Biochemist: How does the starting design, a 91-residue minibinder, sit on its target, a PPC domain-containing protein from Bilateria, or possibly one domain of it?

Target: MDVVSAKSSTTETYMIRLRPGQEIKTCLENLVEKNKLQAAFVMTAVGSVTKATLRFAHDAGSSTNRIHTFEEQMEIVSLVGTLNEEAHLHISLSDKDGKVIGGHVMGDLIVFTTCEVVIGNCAGLRVTRPFDASTGFPELACNKVDE

Starting design: GRLPEVDWKNFRGADLHRLYERYKGDAELKAIYELQKKAARAYSFGTDKSEAELDRLFAEVRRRLKAWLQRNPDANALLRRIVRESARARQ

In silico complex, binder last:
């Protein structure tokens, strides 16, 4: 079975802290652009938010497109994803009762007190999102920069 | 009369790509396909689209495709076969 793969022997890392009121997705996208990162991903994140807009799993294009905005203080349990060409992020958040909900990040991830994030970049690789005919969506492609 | 319906419940974006490959010279189908690709990108990356707006984009693709297929019987038959085959492959 054929898989999309490319090897990098070096990961560059960035340690950042986001401040109250900053929007996490936008800040990460800006970091990628500013540093011209081509194969970036979220290694880890810890912190809290006051708002999040998430999409839940369902069939694309159906009337069951489930997007919900949460406005409450929540702990970031996990934030994972890839950042090229656009951010593709999933998050898990816990509420005041410790219940966890998560999904695809649409946006509005507003920092409550702090968000500490470590970003990795696979040096020498370039990630793009060409349309994949078999899925009908833009999907990850990855190549060495000089290839 | 009206042409037999495509099994829209099982219709996927990849099926539209396969149809488009056969009818690349048709300007209206190309526009429909481009709209589908725009909708799919908005869905994949959460670009400031409300749930209603995303639903509207996909619904517009479906509406235009249905109308085009009624004017293109060979394409309608082909898409029906494509959708049936792809649905069976997923079982």

Structural biologist: Mostly through its second helix. There, Lys37 rests against target Phe131, Ala40 and Tyr43 against target Phe137, and Arg41, Ser44 and Phe45 against target Pro138. Arg41 also forms a salt bridge with target Glu86. The first helix meets target Ala133 and Ser134, and the third reaches target Asn65 to Ile67. All structures and binding changes here are computed predictions, not observations.

Biochemist: The first trial puts arginine in place of the binder's Lys37. What happens?

Structural biologist: It ranks lower, so the start remains the running best. Lysine lies against target Phe131, whereas the arginine variant cannot be placed reliably, leaving the cause unclear.

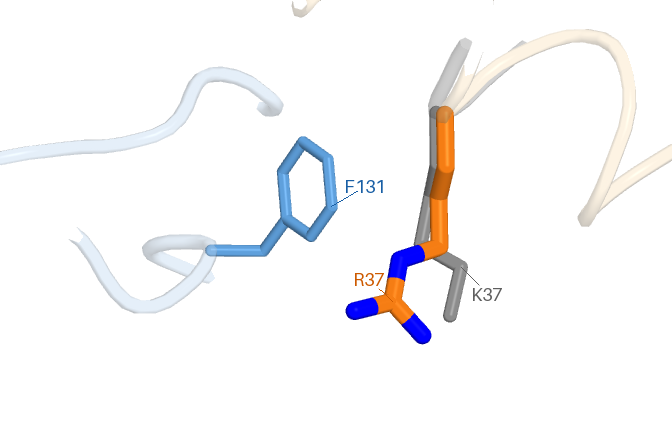
Arginine (orange) in place of Lys37 (gray), with target Phe131 (blue). The close-ups each come from a single predicted structure, whose polar contacts are dashed; the description keeps to bonds found in a majority of the models.

Biochemist: What about arginine in place of Phe45, with serine in place of both Gly46 and Leu54?

Structural biologist: Predicted affinity rises sharply, and all three carry forward. Phe45 lay against target Glu86, Arg129 and Pro138; arginine instead pairs its positive charge with that glutamate, which binder Arg41 releases. In the following loop, Ser46 hydrogen-bonds to target His104 and, through its backbone, Lys25. Ser54, in the third helix, gives up marginal contacts, while binder Glu51 gains a salt bridge to target Arg55. The new polar pairings plausibly help, but no single substitution can take the credit.

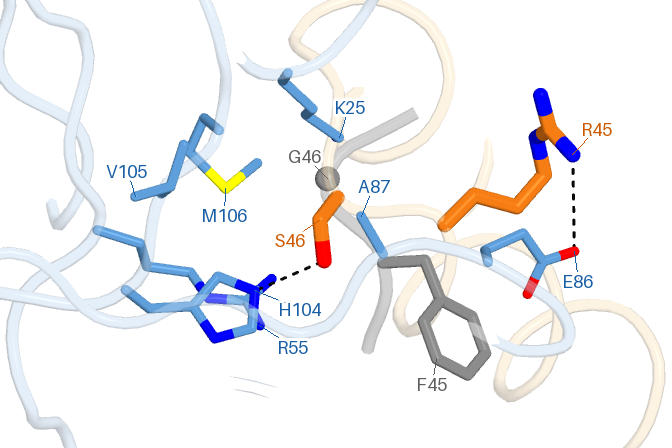
Arginine and serine in place of Phe45 and Gly46, with target Lys25, Glu86 and His104.

Biochemist: And arginine in place of Lys9?

Structural biologist: It is predicted to be tolerated, but is not kept. Either side chain at this loop position only grazes target Asp59.

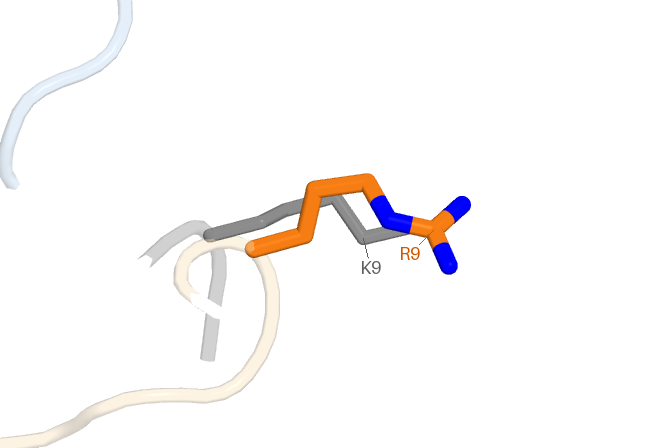
Arginine in place of binder Lys9.

Biochemist: Alanine in place of Arg2?

Structural biologist: The ranking hardly moves, so Arg2 stays. Neither residue makes lasting contact with the target from this loop.

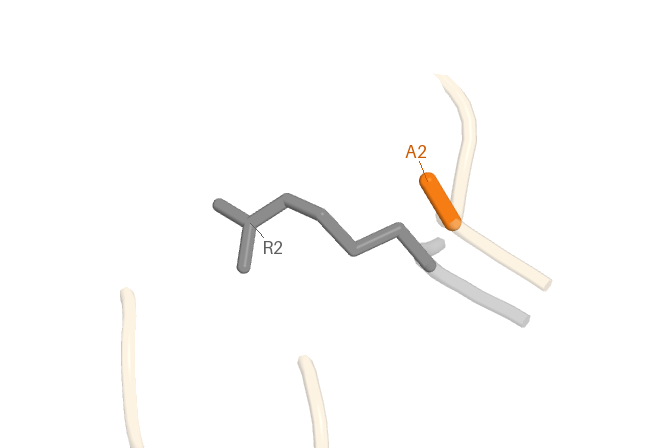
Alanine in place of binder Arg2.

Biochemist: How about phenylalanine in place of both Ala40 and Thr47, and leucine in place of Asp48?

Structural biologist: That design is far less likely to bind, by the model, and has no dependable pose. Ala40 sits against target Phe137, where a ring may not fit, though the other substitutions could also be responsible.

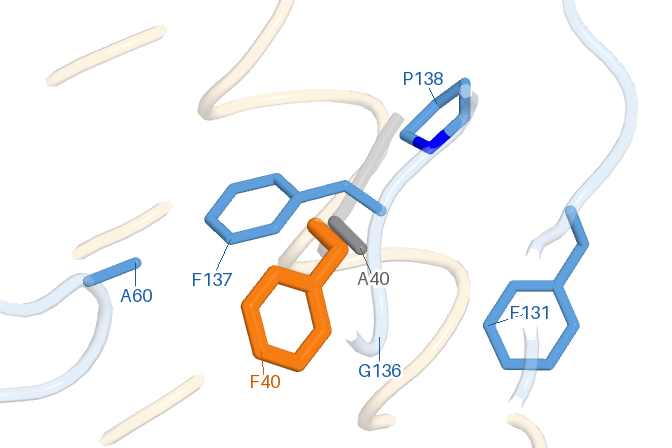
Phenylalanine in place of Ala40, with target Phe131, Phe137 and Pro138.

Biochemist: Glycine in place of Ser46, alanine in place of Glu51 and glycine in place of Val61?

Structural biologist: Together they rank about level with the running best, which stands. Gly46 keeps the backbone bond to target Lys25 but loses His104. Ala51 trades the salt bridge with target Arg55 for a backbone hydrogen bond to target Asn65. Binder position 61 stays off the interface. Gains and losses may cancel.

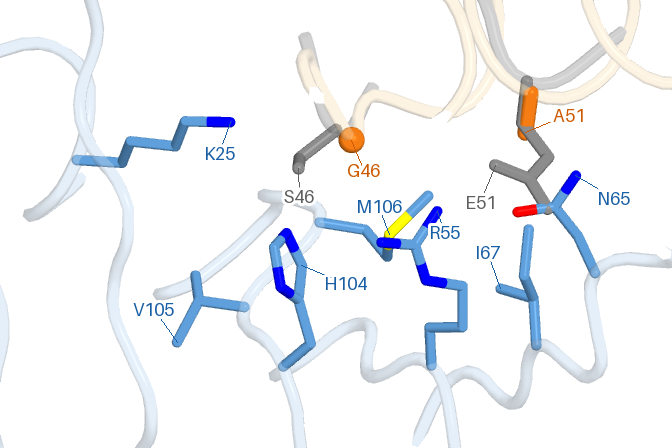
Glycine and alanine in place of Ser46 and Glu51, with target Lys25, Arg55, Asn65 and His104.

Biochemist: Arginine in place of Lys37, methionine in place of Arg45 and serine in place of Glu51?

Structural biologist: Predicted affinity falls. Arg37 still meets target Phe131, but the uncharged replacements forfeit the salt bridges to target Glu86 and Arg55. A new one between binder Lys49 and target Asp108 apparently does not compensate.

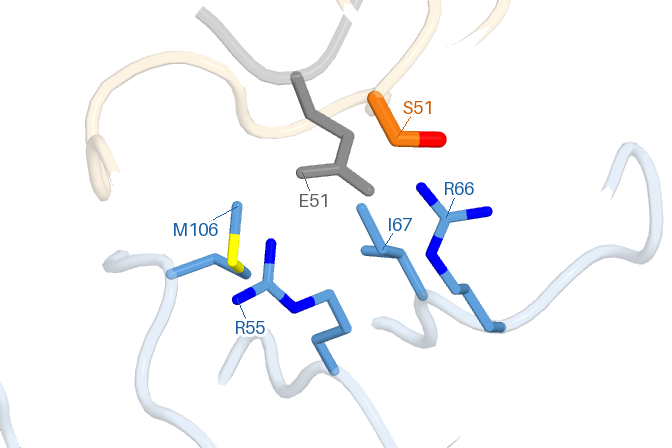
Serine in place of Glu51, with target Arg55, Ile67 and Met106.

Biochemist: What does glycine in place of Lys37 do?

Structural biologist: It is predicted to be severely damaging, with no trustworthy pose. Glycine lacks the hydrocarbon stretch that lysine lays against target Phe131, and it may also loosen the second helix.

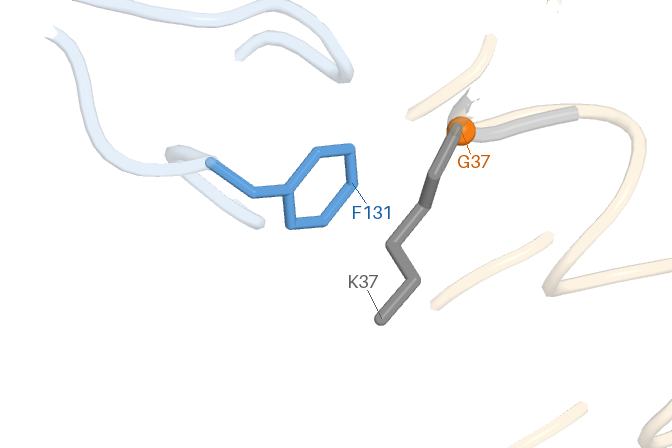
Glycine in place of Lys37, with target Phe131.

Biochemist: Asparagine in place of Asp55?

Structural biologist: Predicted affinity is essentially unchanged, so aspartate stays. Asparagine adds a hydrogen bond from the third helix to target Arg66, where aspartate had no stable partner, but it may merely replace a bond to water.

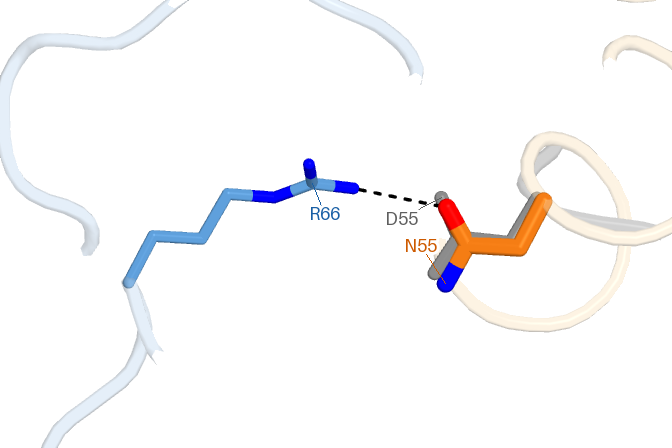
Asparagine in place of Asp55, with target Arg66.

Biochemist: Tyrosine in place of Arg12, serine in place of Gly13 and isoleucine in place of Lys37?

Structural biologist: This trial ranks lower. Tyr12 touches target Asp59 but cannot reproduce arginine's salt bridge to it. Ser13 settles against target Gly136, and Ile37 maintains contact with target Phe131. The lost charge pair is one possible cause, though it is not isolated.

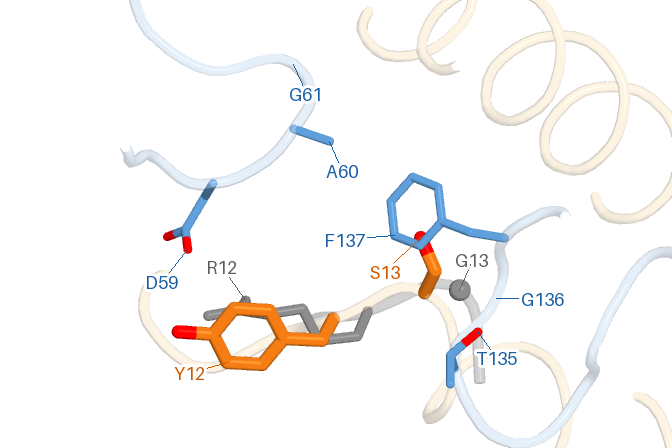
Tyrosine and serine in place of Arg12 and Gly13, with target Asp59 and Gly136.

Biochemist: Aspartate in place of Glu51?

Structural biologist: The model finds it tolerated, and the running best is unchanged. The shorter acid preserves the salt bridge to target Arg55 and the contacts with target Ile67 and Met106.

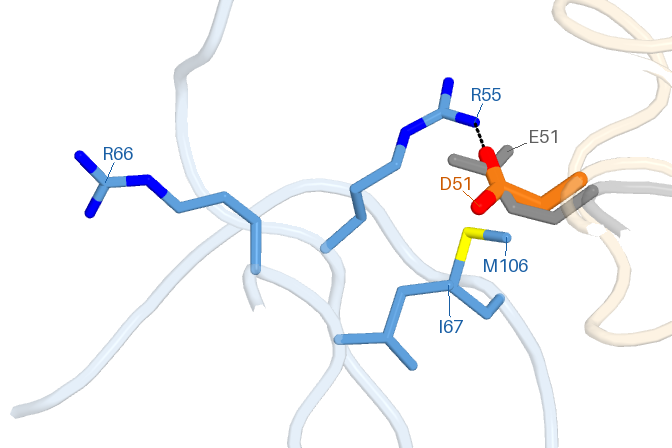
Aspartate in place of Glu51, with target Arg55, Ile67 and Met106.

Biochemist: And alanine in place of Glu51, alone?

Structural biologist: It is predicted to be advantageous and joins the running best. The salt bridge to target Arg55 goes, but Ala51 nestles against target Asn65 and bonds to it through the backbone. Binder Tyr43, Ser54 and Asp55 engage that asparagine too, so a small, uncharged side chain may let the third helix settle against the target loop. Earlier, the accompanying glycines probably masked this benefit.

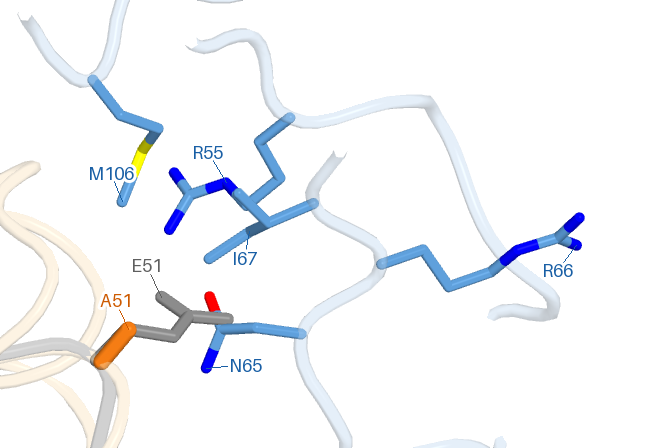
Alanine in place of Glu51, with target Arg55 and Asn65.

Biochemist: Leucine in place of Arg64?

Structural biologist: It ranks about the same and is not adopted in this trial. Neither side chain holds a contact with the target from this part of the third helix.

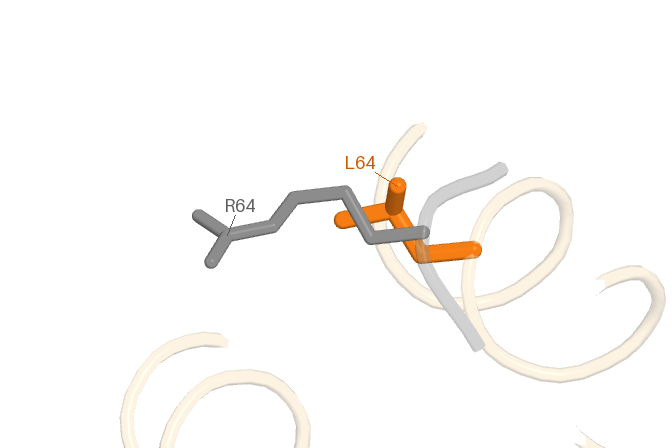
Leucine in place of binder Arg64.

Biochemist: Tyrosine in place of Arg41, glutamate in place of Ser44 and isoleucine in place of Arg45?

Structural biologist: By the model, binding becomes less likely. Tyr41 and Glu44 still touch target Pro138, and the tyrosine adds a hydrogen bond to the backbone of target Phe131. However, Ile45 loses target Glu86, and binder Ser54 loses its bond to target Asn65, which may outweigh the gain.

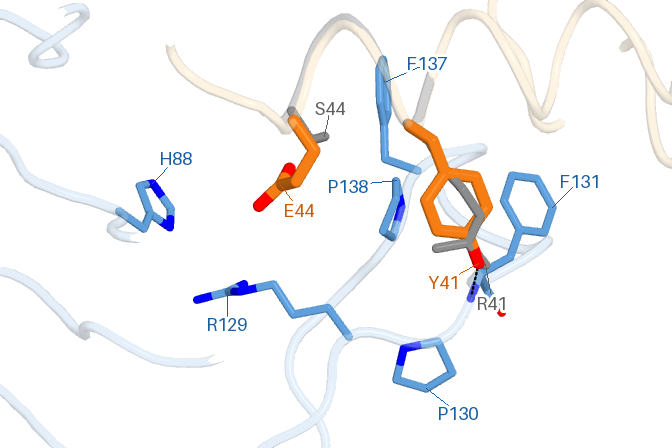
Tyrosine and glutamate in place of Arg41 and Ser44, with target Phe131 and Pro138.

Biochemist: Serine in place of Gly13, glutamate in place of Arg45 and phenylalanine in place of Ser46?

Structural biologist: The combination is predicted to be damaging. Glu45 brings a negative charge beside target Glu86, probably turning attraction into repulsion. Phe46 lies against target Arg55, His88 and His104 but sacrifices serine's hydrogen bonds. Ser13 again meets target Gly136.

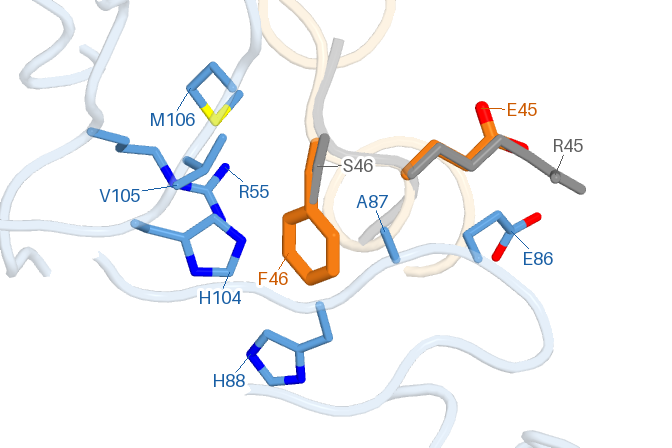
Glutamate and phenylalanine in place of Arg45 and Ser46, with target Glu86, His88 and His104.

Biochemist: Serine in place of His17, valine in place of Asp48 and leucine in place of Arg64?

Structural biologist: This ranks higher and becomes the running best. In the first helix, Ser17 retains contact with target Ala133 and adds a hydrogen bond to its backbone. Val48, in the third, only brushes target Thr53, Ile67 and Met106, but removes a negative charge near target Asp108. Leu64 was neutral alone, so the benefit probably comes from one or both of the others. It arrives even though binder Arg45 loses its salt bridge to target Glu86.

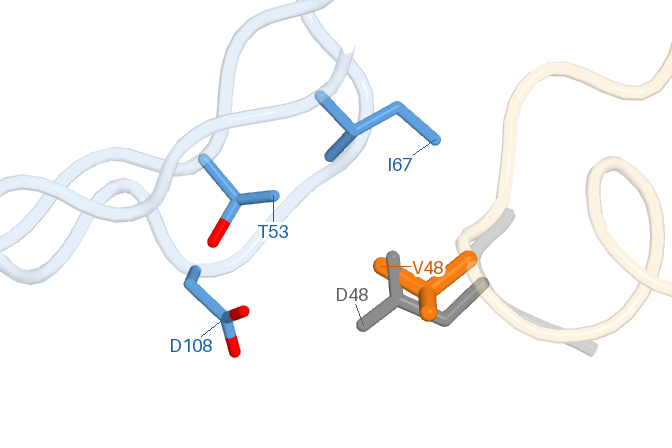
Valine in place of Asp48, with target Thr53, Ile67 and Asp108.

Biochemist: Leucine in place of Ala14, valine in place of Ala40 and asparagine in place of Arg41?

Structural biologist: Predicted affinity falls steeply, and no reliable pose emerges to explain it. Ala14 fits against target Ser134 and Thr135, and Ala40 against target Phe137, so larger residues may crowd that loop. Shortening Arg41 could also cost its contact with target Pro138.

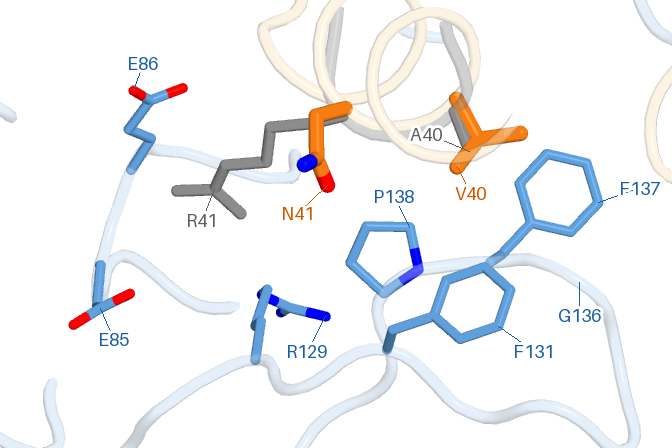
Valine and asparagine in place of Ala40 and Arg41, with target Phe137 and Pro138.

Biochemist: Which design is best overall?

Structural biologist: The one carrying Ser17, Arg45, Ser46, Val48, Ala51, Ser54 and Leu64. It ranks far higher than the start, and its interface is confidently predicted.

Its sequence: GRLPEVDWKNFRGADLSRLYERYKGDAELKAIYELQKKAARAYSRSTVKSAAESDRLFAEVRRLLKAWLQRNPDANALLRRIVRESARARQ

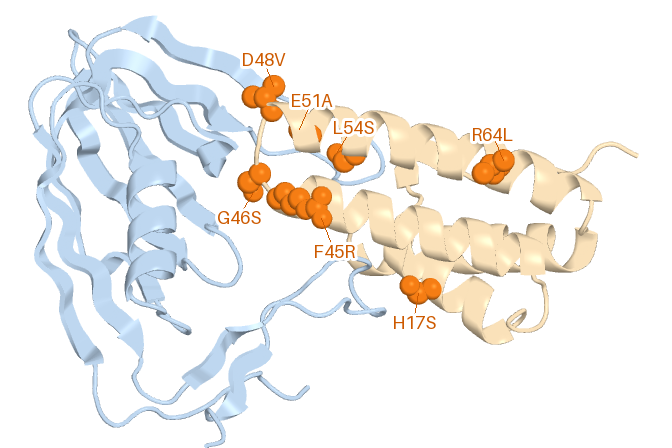
The final complex, with the target pale blue, the binder pale orange and side chains that differ from the start as orange spheres.

Biochemist: So what does this target want from a binder?

Structural biologist: The predictions favor a helix fitted closely against target Phe131, Phe137 and Pro138, with lysine at binder position 37, a small alanine at 40, aromatic Tyr43, and Arg41 and Ser44 alongside. Around that core they favor polar links: Arg12 to target Asp59, Ser17 to target Ala133, and Ser46 to target Lys25 and His104. Alanine at 51 appears to let Ser54 and Asp55 engage target Asn65, and an uncharged residue seems to suit 48. Arginine at 45 belongs to the best design, although its salt bridge looks dispensable.

They disfavor glycine or arginine at 37. Less certainly, because those substitutions come in groups, they also argue against bulk at 14, 40 or 46, and against acids facing target Glu86 or Asp108.